Designing a minibinder against an Alteribacter KTSC domain-containing protein

Our target is a KTSC domain-containing protein from Alteribacter.

Target sequence: MEMEFVQINDQQVKSLAYDDMNQQLHVRYQNGEYLVYYGVKKADYVALQGTADTAGFIDSKIALDYRSERMN

Starting binder: SMLKKFIKKLARFIEAVKEEDDPRHAYETAKFLFKMLIEEVEEALEEGELDEEEYEVLSEAFEYIVKKASDDKEEMLEVLRRQLERLEEFAERR

Every structure and binding effect you meet here is a computed prediction, and none comes from a measurement.

Round 1. We begin with F13G, in the binder's first helix, where F13 lightly brushes target A43, V46 and A47. As a result of this edit, predicted affinity drops sharply from that of the starting design, our current lead. The variant has no reliable bound pose. Such light contacts hardly explain the loss, so the ring may also support the binder's own fold, and glycine tends to loosen a helix.

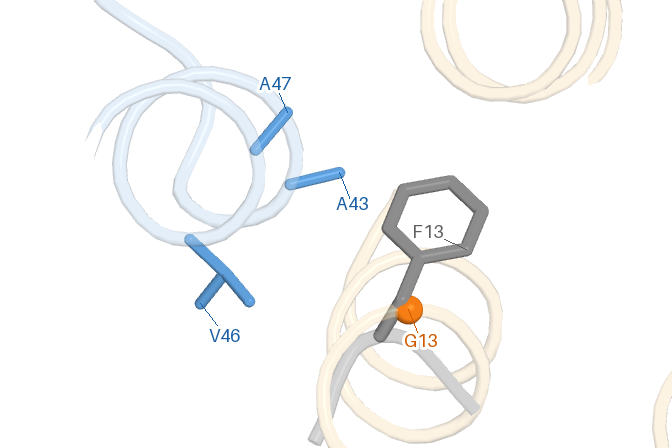
F13G laid onto the earlier design's pose beside target A43, V46 and A47, with the old side chain gray, the new one orange and target residues blue. These views use one predicted model apiece and draw its polar contacts as dashes; the text counts only contacts that most of the models share.

Round 2. Along the same helix, we try A16G. The binder's alanine rests against target A43 and V46. Following this edit, the binder is expected to hold the target far less tightly, and the model cannot settle on a complex. Only a methyl group is gone, but it probably supplies both a close nonpolar fit and some helix stability.

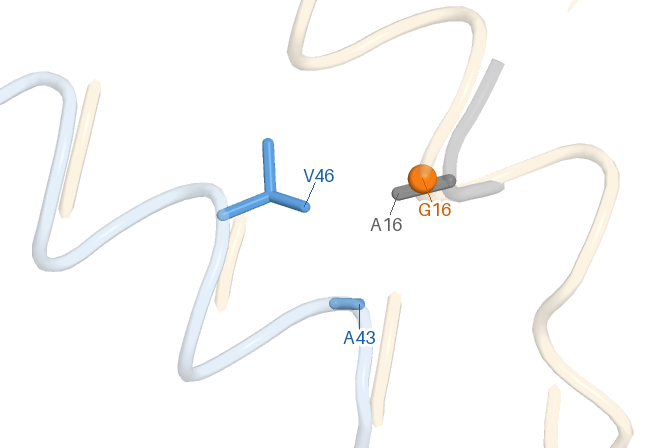
A16G, shown with target A43 and V46.

Round 3. Now F13A replaces the binder's ring near target A43, V46 and A47 with a methyl group. If tested, it should come out far behind the current lead. Again there is no dependable pose. Alanine suits a helix well, so glycine's flexibility cannot be the whole story in round 1; the missing bulk is the likelier cause.

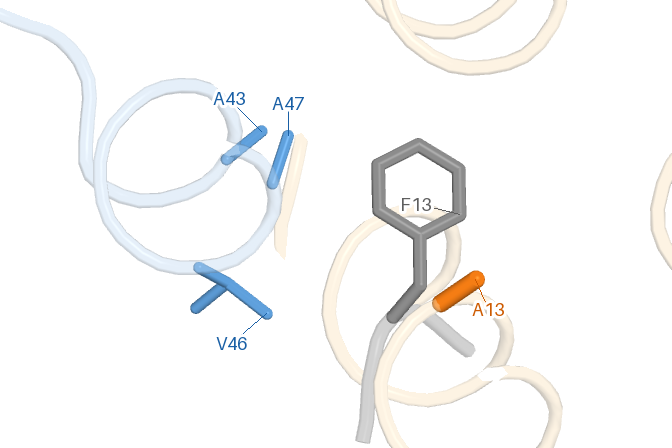
F13A, shown with target A43, V46 and A47.

Round 4. Here we pair R12Y with F32Y. Binder R12, in the first helix, grazes target V46, while F32, in the second, lies against target F57, S60 and K61. Checked in silico, the pair looks like a major downgrade, with no trustworthy placement. The added hydroxyl at 32 may lack room, or the ring at 12 may intrude, but we cannot separate the two.

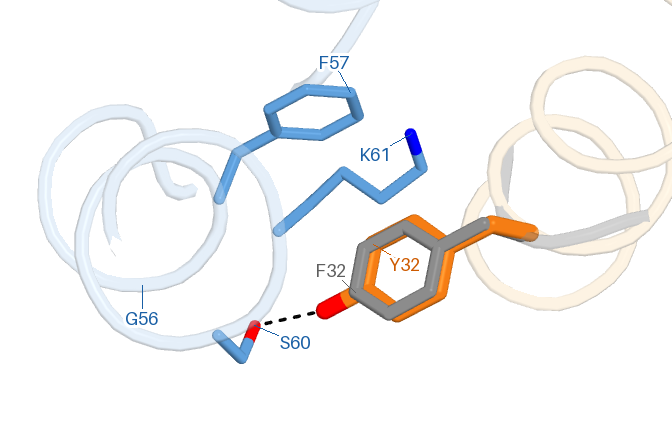
F32Y, shown with target G56, F57, S60 and K61.

Round 5. Next come H25T and E40Y, both in the binder's second helix. H25 leans on target K41 and D44 and hydrogen bonds to D44 and Y66. E40 contacts target T51 and A52, hydrogen bonding to T51 and to the backbone of A52. As a result of these edits, computed affinity falls steeply. No convincing pose emerges. Two polar anchors change at once, and disturbing either could be enough.

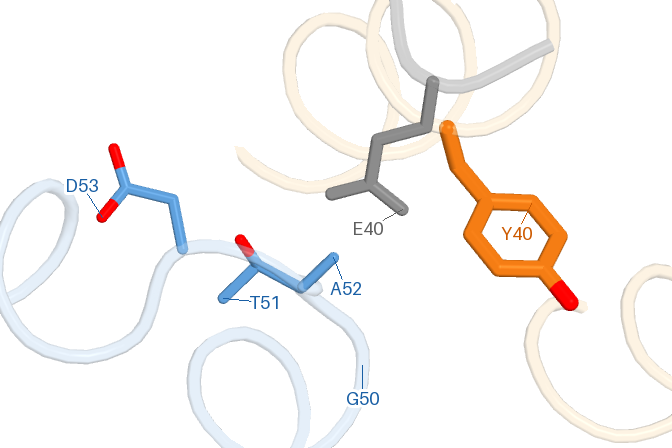
E40Y laid onto the earlier design's pose, with target G50, T51, A52 and D53.

Round 6. We take E40M alone, changing the binder glutamate that hydrogen bonds to the target's loop at T51 and A52. Following this edit, the binder is predicted to bind less tightly. Methionine still sits against both residues, and binder M36 picks up contact with T51, but both hydrogen bonds vanish. That suggests nonpolar contact is a poor substitute for a carboxylate at this loop.

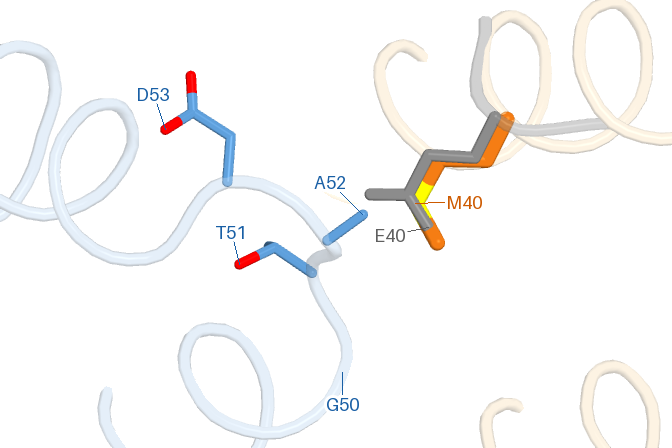
E40M, shown with target G50, T51, A52 and D53.

Round 7. With F13L, we put a branched aliphatic side chain where the binder's ring skims target A43, V46 and A47. If tested, it should come out behind the current lead. Leucine keeps only a faint contact with V46. The setback is milder than with glycine or alanine, as we would expect if hydrophobic volume matters and leucine supplies part of it.

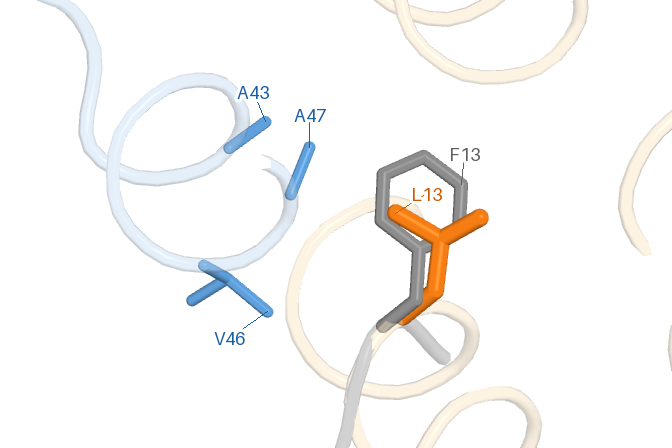
F13L, shown with target A43, V46 and A47.

Round 8. M36E changes a methionine in the binder's second helix that nestles against target D53 and F57. Checked in silico, it looks like a downgrade. The pose is too uncertain to read contacts from, but chemistry offers a guess: glutamate would bring negative charge next to D53 and make a poor partner for the F57 ring.

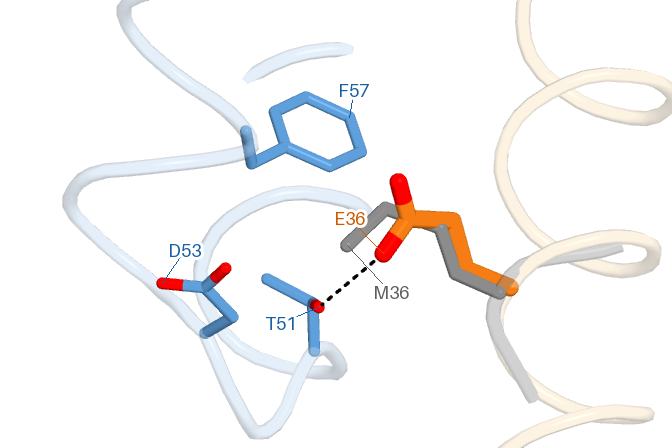
M36E, shown with target T51, D53 and F57.

Round 9. We combine H25I and L37I in the second helix. Binder H25 contacts target K41 and bonds to D44 and Y66, while L37 just reaches target G50. As a result of the pair, predicted affinity decreases greatly, and no clear complex forms in the model. Isoleucine cannot make histidine's side-chain hydrogen bonds, and two beta-branched residues may strain the helix. Each edit's share is unknown.

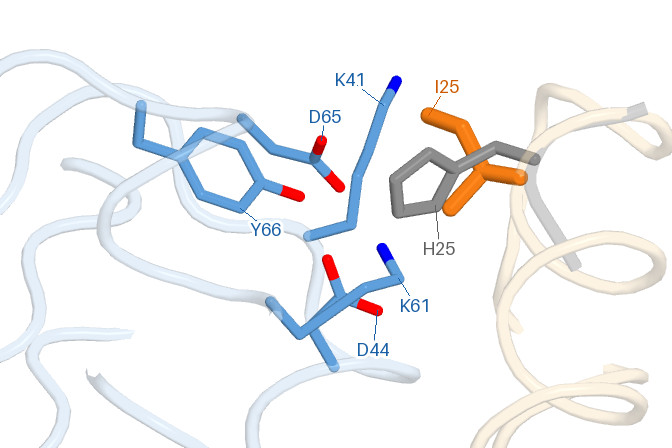
H25I laid onto the earlier design's pose, with target K41, D44, K61, D65 and Y66.

Round 10. E20L takes us to the loop between those two binder helices, where E20 sits at the fringe of target K41 and A43. Following this edit, the binder is expected to bind much more weakly. We get no reliable pose, and the original contacts are too slight to explain why. Perhaps the acid helps by attracting K41, or by keeping the loop in shape.

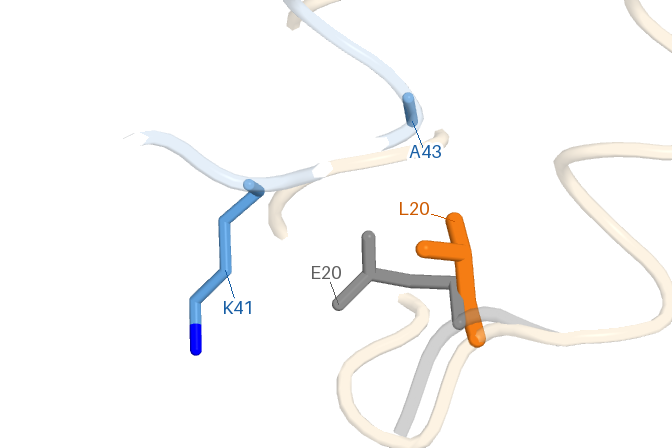
E20L, shown with target K41 and A43.

Round 11. H25N puts a smaller polar side chain where the binder's histidine meets target K41, D44 and Y66. If tested, it should come out ahead, so it becomes the current lead. Asparagine keeps the K41 contact and the hydrogen bond to D44, but gives up Y66. Binder E20 now rests on K41, and binder T29 bonds to target K61, although binder E28 ends up near the like-charged target D65. The compact amide plausibly lets its neighbors settle closer.

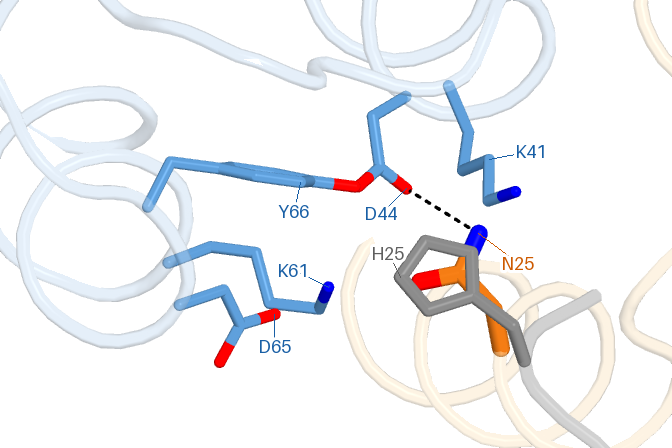
H25N, shown with target K41, D44, K61, D65 and Y66.

Round 12. Carrying N25 forward, we try E40Q, turning the binder acid that bonds to target T51 and A52 into an amide. Checked in silico, it looks like a large downgrade. Glutamine still touches A52, but bonds to the backbone of target G50 instead. Binder L33 gains contact with G50, while binder F13 loses target A47 and binder M36 loses target D53. The shape is almost unchanged, so the carboxylate itself seems to keep this region aligned.

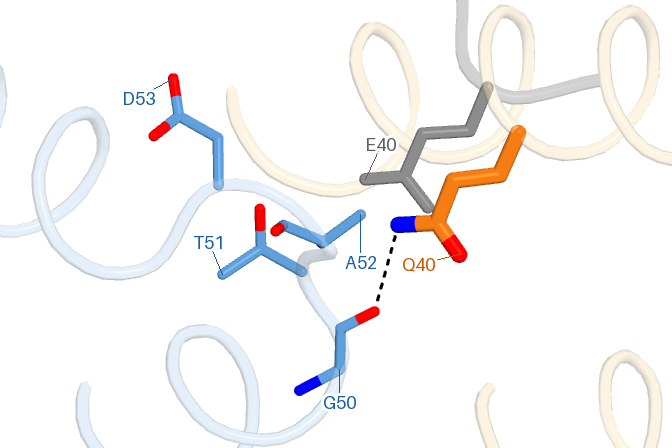
E40Q, shown with target G50, T51, A52 and D53.

Round 13. Now we make E20R and N25R together. In the current lead, both binder residues touch target K41, and N25 also bonds to target D44. As a result of these edits, modelled affinity plunges, leaving no credible pose. Two long, positive side chains beside a lysine could mean repulsion, crowding or both, though we cannot assign the loss to either one.

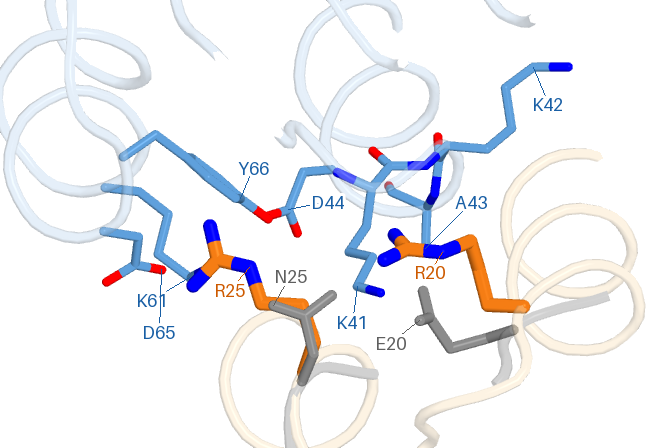
N25R and E20R laid onto the earlier design's pose, with target K41, K42, A43, D44, K61, D65 and Y66.

Round 14. Back in the first helix, we pair K9L with F13V. Binder K9 touches target G50 and hydrogen bonds to its backbone, and F13 now rests on target A47. Following these edits, the binder is predicted to bind less tightly. L9 keeps the G50 contact without the bond, V13 only grazes target V46, and binder E28 is no longer close to target D65. The loss fits the other reductions in size at 13, but K9L may contribute.

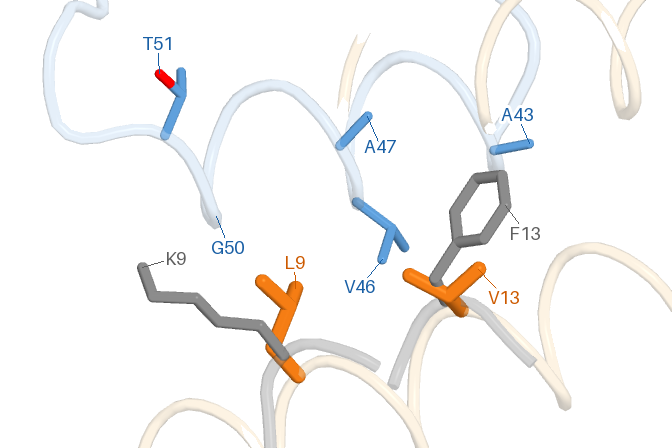
K9L and F13V, shown with target A43, V46, A47, G50 and T51.

Round 15. A16M and L37F enlarge two binder side chains: the alanine against target A43 and V46, and the leucine at the edge of target G50. If tested, this pair should come out far behind the current lead. The model finds no convincing arrangement. Either larger group could be wedging the surfaces apart, and since glycine also fares badly at 16, that spot may be sized for alanine.

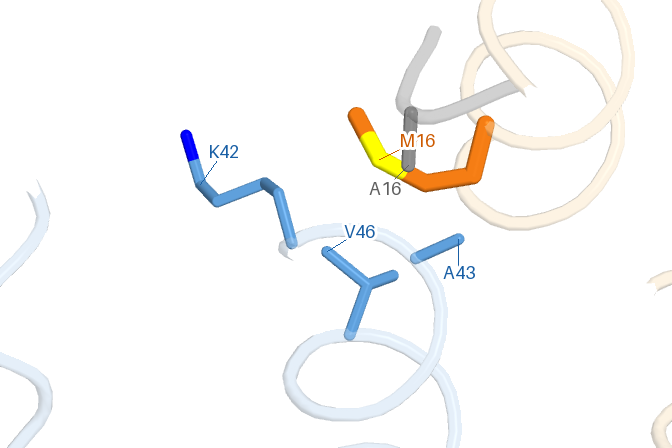
A16M, shown with target K42, A43 and V46.

Round 16. We turn to E28R and F32T in the second helix. Binder E28 sits near the like-charged target D65, and F32 covers target F57, S60 and K61. Checked in silico, the pair looks like an upgrade, and it becomes the current lead. R28 forms a salt bridge with D65, though it is also near the positive K61, and T32 keeps only the F57 contact. Turning repulsion into attraction is a plausible reason, but neither edit is tried alone.

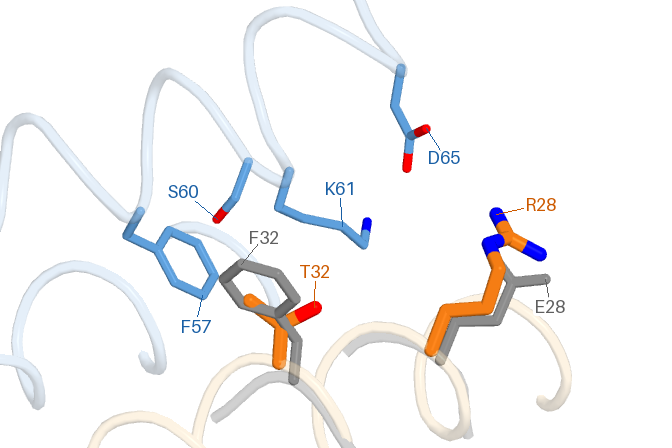
F32T and E28R, shown with target F57, S60, K61 and D65.

Round 17. On that design we make K9A and E40D. Binder K9 bonds to the backbone of target G50, while E40, in this lead, touches target A52 and bonds to its backbone but not to T51. As a result of these edits, predicted affinity increases greatly, and we keep both. A9 hardly reaches G50. D40 holds on to A52 and restores the T51 hydrogen bond, and binder R28 now lies against target K61. A shorter acid may fit the loop better, although trimming the lysine could also help.

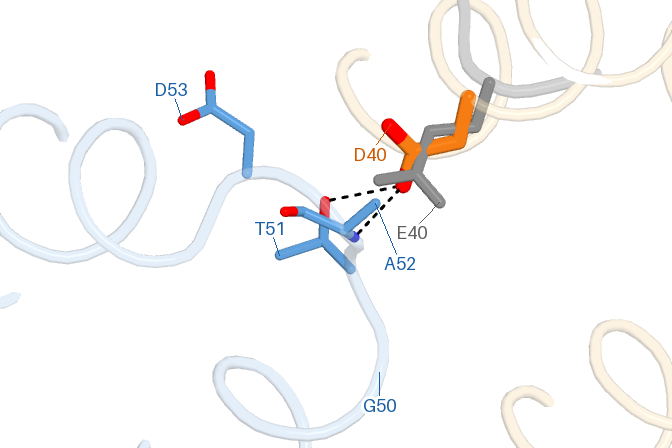
E40D, shown with target G50, T51, A52 and D53.

That gives us the best design of the run, carrying K9A, H25N, E28R, F32T and E40D. It is predicted to bind far better than the starting design, with a confidently modelled interface.

Final binder: SMLKKFIKALARFIEAVKEEDDPRNAYRTAKTLFKMLIEDVEEALEEGELDEEEYEVLSEAFEYIVKKASDDKEEMLEVLRRQLERLEEFAERR

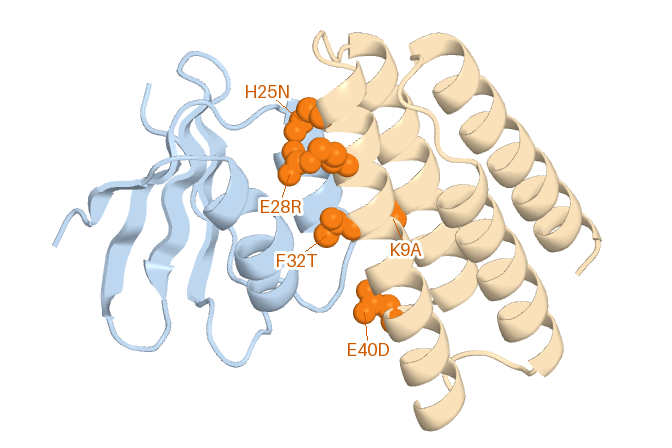
The whole final complex, with the target pale blue, the binder pale orange and side chains that differ from the start as orange spheres.

So what does this target want? In the middle, the predictions favor nonpolar side chains of the right size: a large ring at binder 13 and an alanine at 16, facing target A43, V46 and A47, and a methionine at 36 against target D53, G56 and F57. Binder L33 and L37 add contacts with target A47 and T51. Threonine at 32 can serve beside target F57, at least when paired with R28.

Around that center, the predictions favor well-placed polar groups. At one end, binder 40 calls for an acid to bond with target T51 and A52, with aspartate in the best design alongside A9. At the other, a compact amide at 25 joins binder T29 in bonding to target D44 and K61. Binder R28 pairs with target D65, and the binder's loop stays acidic, with E20 retained and D21 forming a salt bridge to target K41.

The predictions argue against shrinking 13 or 16, putting an acid at 36, or removing the charge at 20 or 40. They also caution against extra bulk at 16, 32 or 37 and arginines beside target K41, though that evidence comes only from paired edits.